# Minibinder substitutions against a Runella sigma-24 subunit

The target is the RNA polymerase sigma-24 subunit, ECF subfamily, from Runella.

Target sequence: MTSKSLPNFDEALVWDCFRDGDKKAFTEIYERFAKVLYNYAYKLTHDSQVAQDAVQELFVEIWEARERLSATDSIRFYLYRSLRRKIHRSYQTEWRADLSALQDHEVPDTLLWPSIEDMTITAESLEANIKWLKSQLEQLSAREYEALQLRFYDGLDYDQIADILQINDQSARNLITRAIQRLRRNIPDSLLHVLLYSLFQSYQ

Starting binder: MSEEELARKILEEHVEPFAKELAEMGVDVDDPEQLIDGALDFLVGMYFMFEKHGVDRWDVLVEELPEILSELKEKVKEYKEELR

All structures and effects described here come from computation, not from experiment.

## Positions across the binder's three helices

Trial 1. Once Glu21→Gln + Asp59→Ser + Leu65→Met is introduced, the design is predicted to bind far more weakly. In binder helix 1, Glu21 forms a salt bridge with the target's Arg151 and a hydrogen bond with its Tyr158; neutral Gln only hydrogen-bonds to Arg151. In helix 3, position 59 stays marginal, while Met65 settles against target Leu195 and Ser198. The binder shifts, losing contact with target Phe200 and Leu183. No single substitution can be blamed, and the starting design remains the current lead.

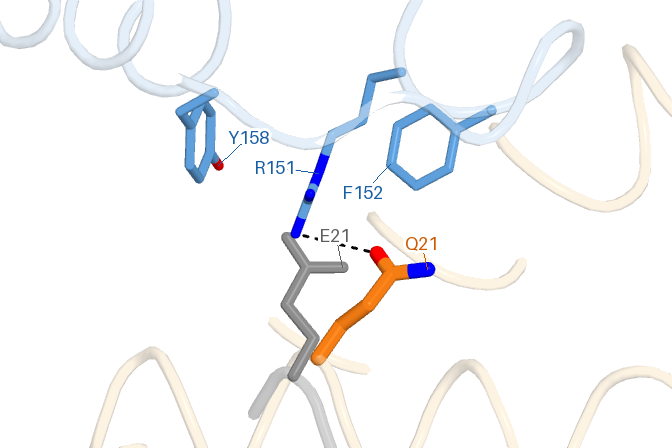
Glu21→Gln beside target Arg151, Phe152 and Tyr158, with the old side chain gray, the new one orange and target residues blue. The close-ups each come from a single predicted structure, whose polar contacts are dashed; the text follows the consensus of the predictions, so the two can differ.

Trial 2. What is modeled here is Asp41→His, and it appears to enhance binding. In binder helix 2, Asp41 touches target Ile180; His adds target Phe152, and the binder repositions, giving up contact with target Phe200. A ring plausibly suits this nonpolar patch better than a carboxylate. The variant becomes the current lead.

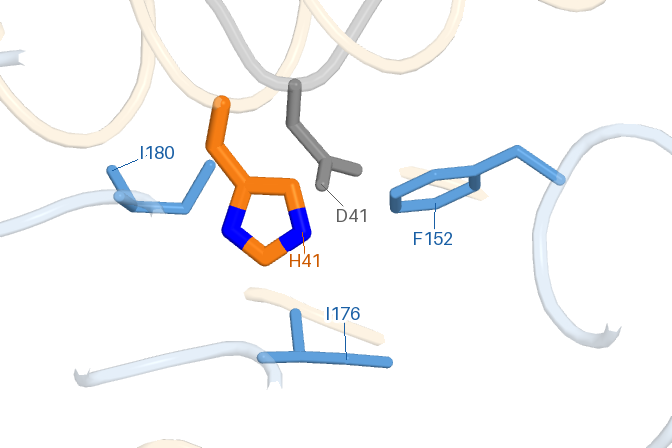
Asp41→His beside target Phe152, Ile176 and Ile180.

Trial 3. Leu40→Ala, assessed against the target, gives a large loss in predicted affinity. From helix 2, Leu40 reaches target Ile180, Leu183 and Arg184, whereas Ala reaches only Arg184. The methyl group probably leaves a hydrophobic hollow unfilled, despite new contacts from neighboring binder residues.

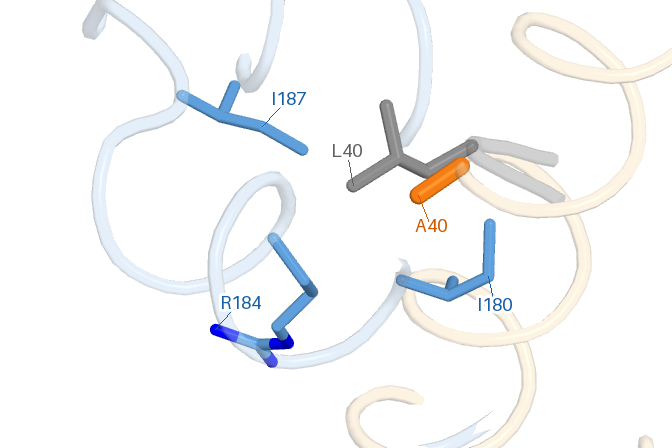
Leu40→Ala near target Ile180, Arg184 and Ile187, with the old binder overlaid on the new pose.

## The acidic residues of binder helix 1

Trial 4. Following Glu24→Asp, the complex shows essentially unchanged predicted binding. Glu24 pairs with target Arg173, and the shorter Asp makes no lasting contact. That salt bridge seems to contribute little. The current lead stays.

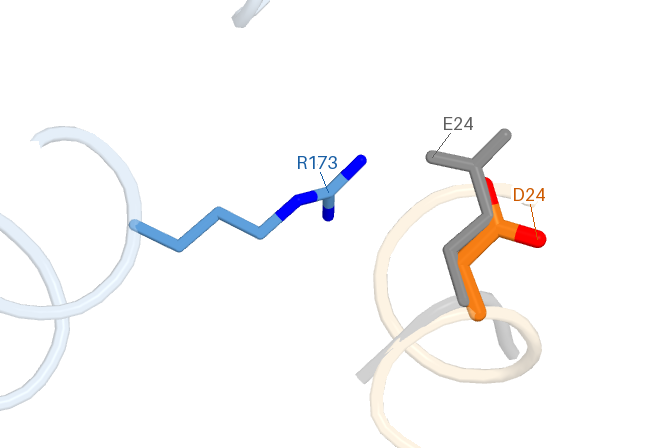
Glu24→Asp with target Arg173.

Trial 5. With Glu21→Asp introduced, the design is expected to bind about as tightly as the current lead, which stays. Asp preserves the salt bridge to target Arg151 but loses the hydrogen bond and packing with target Tyr158. The charge pair may be the part that matters.

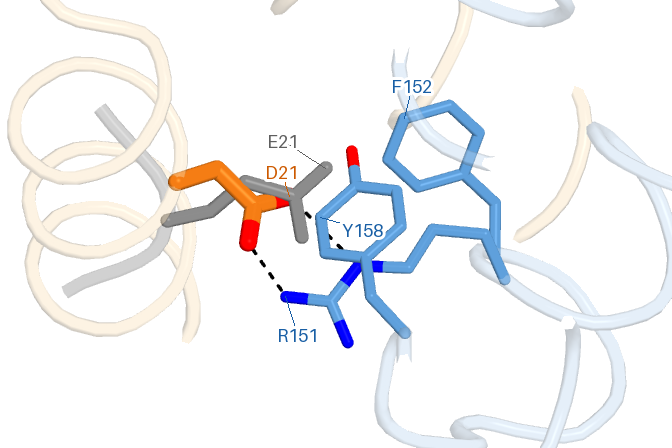
Glu21→Asp near target Arg151, Phe152 and Tyr158.

Trial 6. The substitution modeled is Glu24→Pro, and it appears to leave binding unaffected. The bridge to target Arg173 disappears again, while binder Ile36 picks up target Leu196. Even proline, usually awkward in a helix, is tolerated, though it is not carried forward.

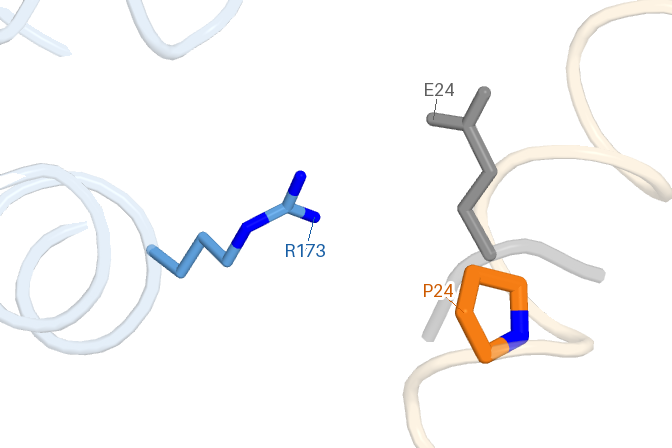
Glu24→Pro with target Arg173.

Trial 7. Variant Glu21→Pro gives a loss in computed affinity. Pro rests against target Arg151 but cannot form a salt bridge, and the Tyr158 contacts vanish. Since Asp manages without Tyr158, the missing charge is a likely cause, although proline may also distort the helix.

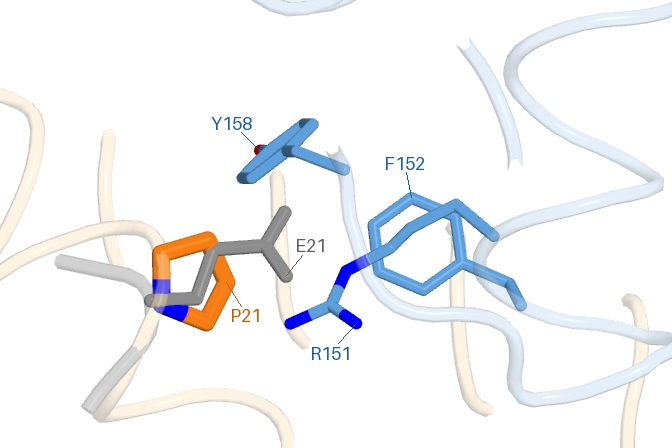
Glu21→Pro near target Arg151, Phe152 and Tyr158.

## Binder helix 2, its preceding loop and helix 3

Trial 8. Following Phe48→Leu, the complex shows impaired binding in the model. Phe48, in helix 2, sits among target Leu137, Tyr145, Leu148, Gln149, Phe152 and Tyr153. Leu retains only Leu148 and Phe152, suggesting that hydrophobicity is insufficient without the ring's size and shape.

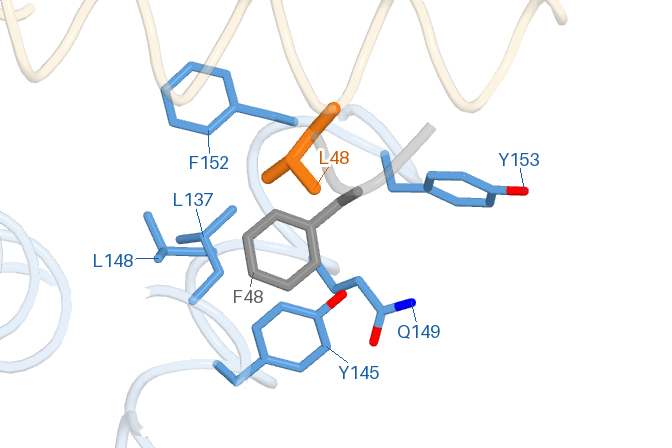
Phe48→Leu among target Leu137, Tyr145, Leu148, Gln149, Phe152 and Tyr153.

Trial 9. Once Asp30→Asn is introduced, the design becomes a tighter binder by prediction, and the new current lead. Neither residue at this loop position holds a target contact, so any effect is presumably indirect. Elsewhere, binder Asp37 gains packing against target Ile180 and Arg184, and binder Ala39 against target Leu195, while binder Leu40 loses Ile180.

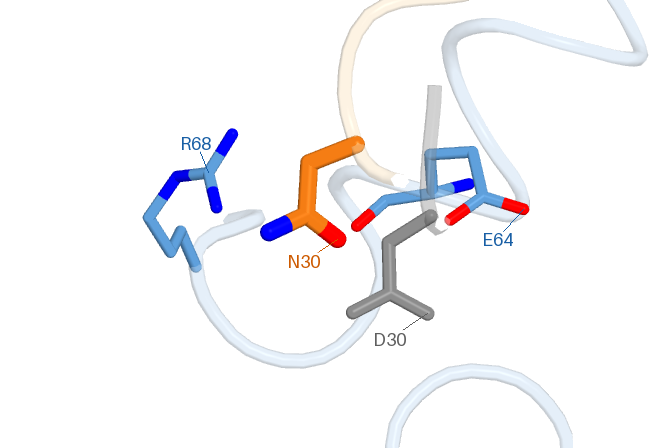
Asp30→Asn with target Glu64 and Arg68, the old binder overlaid on the new pose.

Trial 10. What is modeled next is Leu65→Gln, and it appears to impair binding severely. Both side chains merely graze target Val194, Leu195 and Ser198, so direct contacts do not explain the drop. Binder Asp37 loses its recently gained packing, hinting that Leu65 supports the binder's helix arrangement in a way polar Gln cannot.

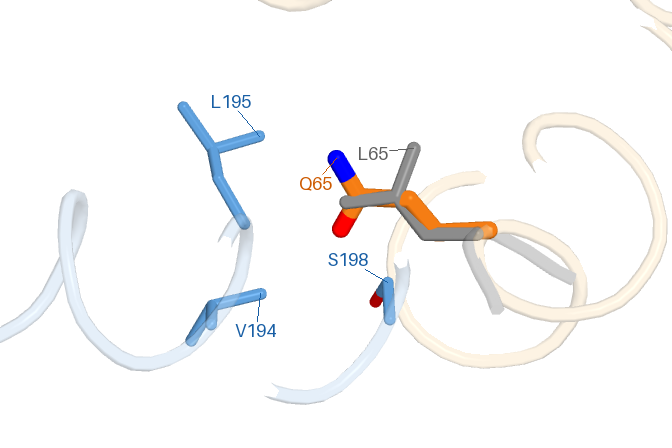
Leu65→Gln near target Val194, Leu195 and Ser198.

Trial 11. Phe48→Gln, set against the target, brings a large loss in predicted affinity. Like Leu, Gln keeps only target Leu148 and Phe152, and here the binder also shifts. Placing a polar amide in this largely hydrophobic pocket probably compounds the loss of the ring.

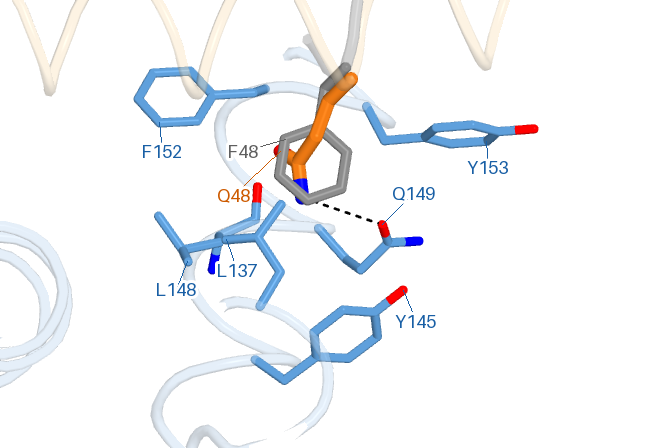
Phe48→Gln among target Leu137, Tyr145, Leu148, Gln149, Phe152 and Tyr153.

Trial 12. Following Ile36→Val + Met49→Val + Pro66→Asp, the complex shows improved predicted binding. In helix 2, Val36 keeps Ile's contacts with target Arg184 and Leu192 and adds Phe77 and Leu196; position 49 still only brushes target Phe152. In helix 3, Asp66 hydrogen-bonds to target Ser198, replacing proline's packing against Ser198 and Gln201. Binder Asp31 gains a salt bridge to target Arg81, and binder Pro32 meets target Arg81 and Phe200. The credit cannot be divided, and all three substitutions enter the current lead.

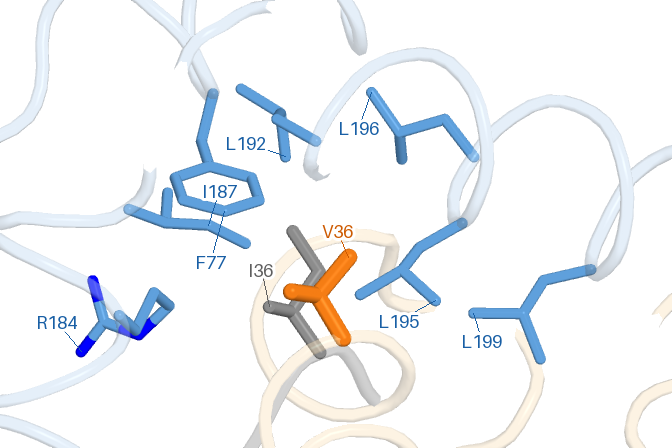
Ile36→Val near target Phe77, Arg184, Leu192 and Leu196.

## The rim and center of the helix 2 and helix 3 face

Trial 13. Once Lys77→Ala is introduced, predicted binding is neither tighter nor weaker. Binder Lys77, in helix 3, only skims target Gln204, and Ala makes no persistent contact, as fits a dispensable rim position. The current lead is retained.

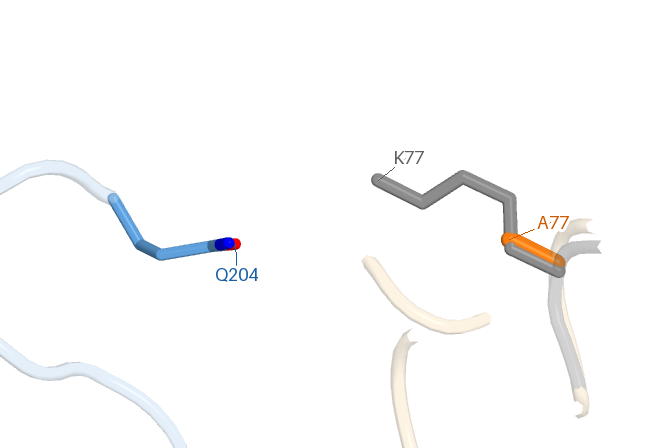
Lys77→Ala with target Gln204.

Trial 14. The model here carries Val44→Leu, which appears to impair binding. Val44, midway along helix 2, nestles among target Leu137, Leu148, Phe152 and Ile180. Leu trades Phe152 for Leu183, and binder Leu69 loses target Leu195. Both side chains are hydrophobic, so the longer one probably fits less well.

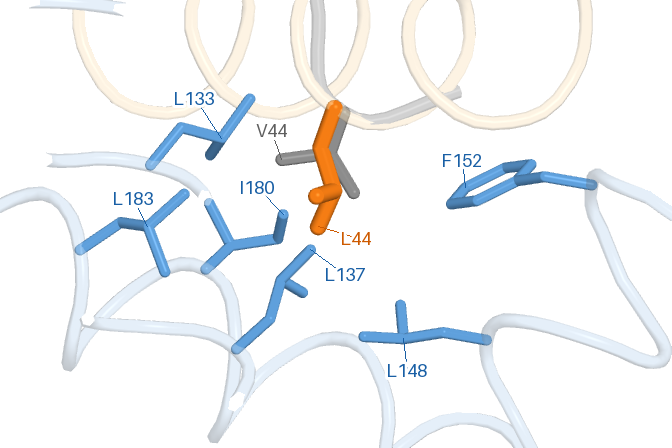
Val44→Leu among target Leu137, Leu148, Phe152, Ile180 and Leu183.

Trial 15. Variant Pro32→Val gives no real change in computed affinity and is not adopted. At the start of helix 2, either residue lies against target Arg81 and Phe200. Binder Asp31 loses its salt bridge to Arg81 with little apparent cost.

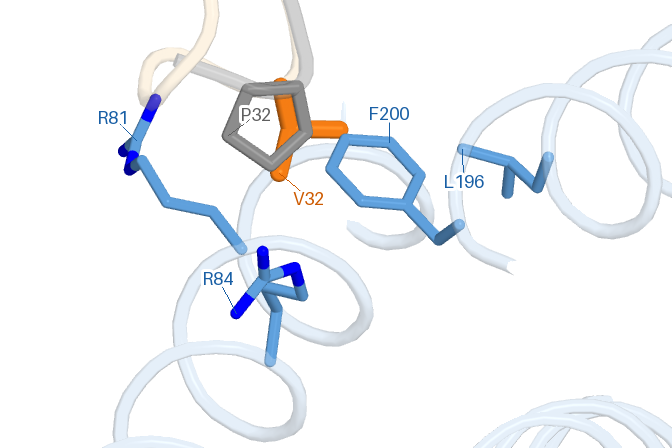
Pro32→Val near target Arg81, Arg84, Leu196 and Phe200.

Trial 16. Following Leu40→Val + Trp58→Phe + Leu69→Val, the complex shows greatly impaired predicted binding. Val40 gains target Ile180 and keeps Arg184 but loses Leu183, Ile187 and Leu195. In helix 3, Phe58 holds target Ile130 but not Leu126, and Val69 holds target Ser198 but not Leu195 or Leu199. The binder shifts away from target Arg81 and Phe200. Shrinking these side chains together probably leaves the interface underpacked, though their separate shares are unknown.

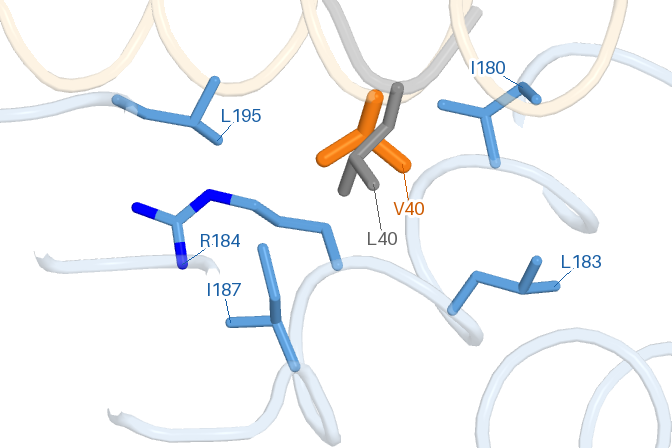
Leu40→Val near target Ile180, Leu183, Arg184, Ile187 and Leu195.

Trial 17. Once Val36→Ala + Leu40→Gln + Leu43→Val is introduced, the design is predicted to be a much weaker binder. In the current lead, these helix 2 residues cover a largely hydrophobic target strip including Leu183, Ile187, Leu192, Leu195 and Leu196. The variant cannot be placed reliably, so its contacts are unknown. Lost bulk and added polarity may both contribute.

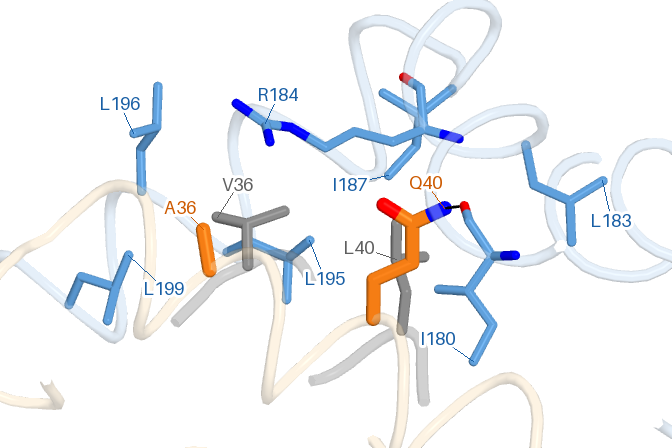
Leu40→Gln and Val36→Ala with target Leu183, Arg184, Ile187, Leu195 and Leu196.

## The complex and the target's preferences

The best design is that of trial 12, carrying Asp30→Asn + Ile36→Val + Asp41→His + Met49→Val + Pro66→Asp. It is predicted to bind far better than the starting design, with a confidently modeled interface.

Final binder: MSEEELARKILEEHVEPFAKELAEMGVDVNDPEQLVDGALHFLVGMYFVFEKHGVDRWDVLVEELDEILSELKEKVKEYKEELR

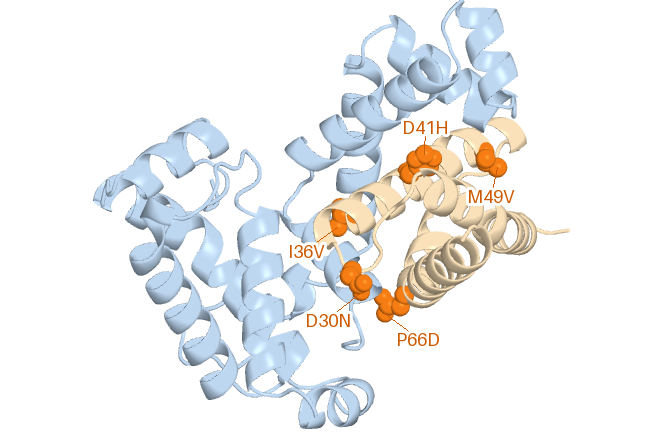
The whole final complex, with the target pale blue, the binder pale orange and side chains that differ from the start as orange spheres.

The predictions favor a closely fitted hydrophobic face on binder helix 2: leucine at 40 against target Leu183, Ile187 and Leu195, compact valine at 44, and an aromatic ring at 48 in the pocket lined by target Tyr145, Phe152 and Tyr153. They prefer His to Asp at binder position 41 and Asn to Asp at 30. In helix 3, they favor keeping Leu65 despite its slight target contact. Binder Val36, Trp58, Asp66 and Leu69 also meet the target, but were changed only in combinations.

Among the polar contacts, the predictions favor Glu or Asp at binder position 21, facing target Arg151, while binder positions 24, 32 and 77 tolerate the replacements tried. They disfavor shrinking binder residues 40 or 48, enlarging 44, placing glutamine at 48 or 65, and putting proline at 21.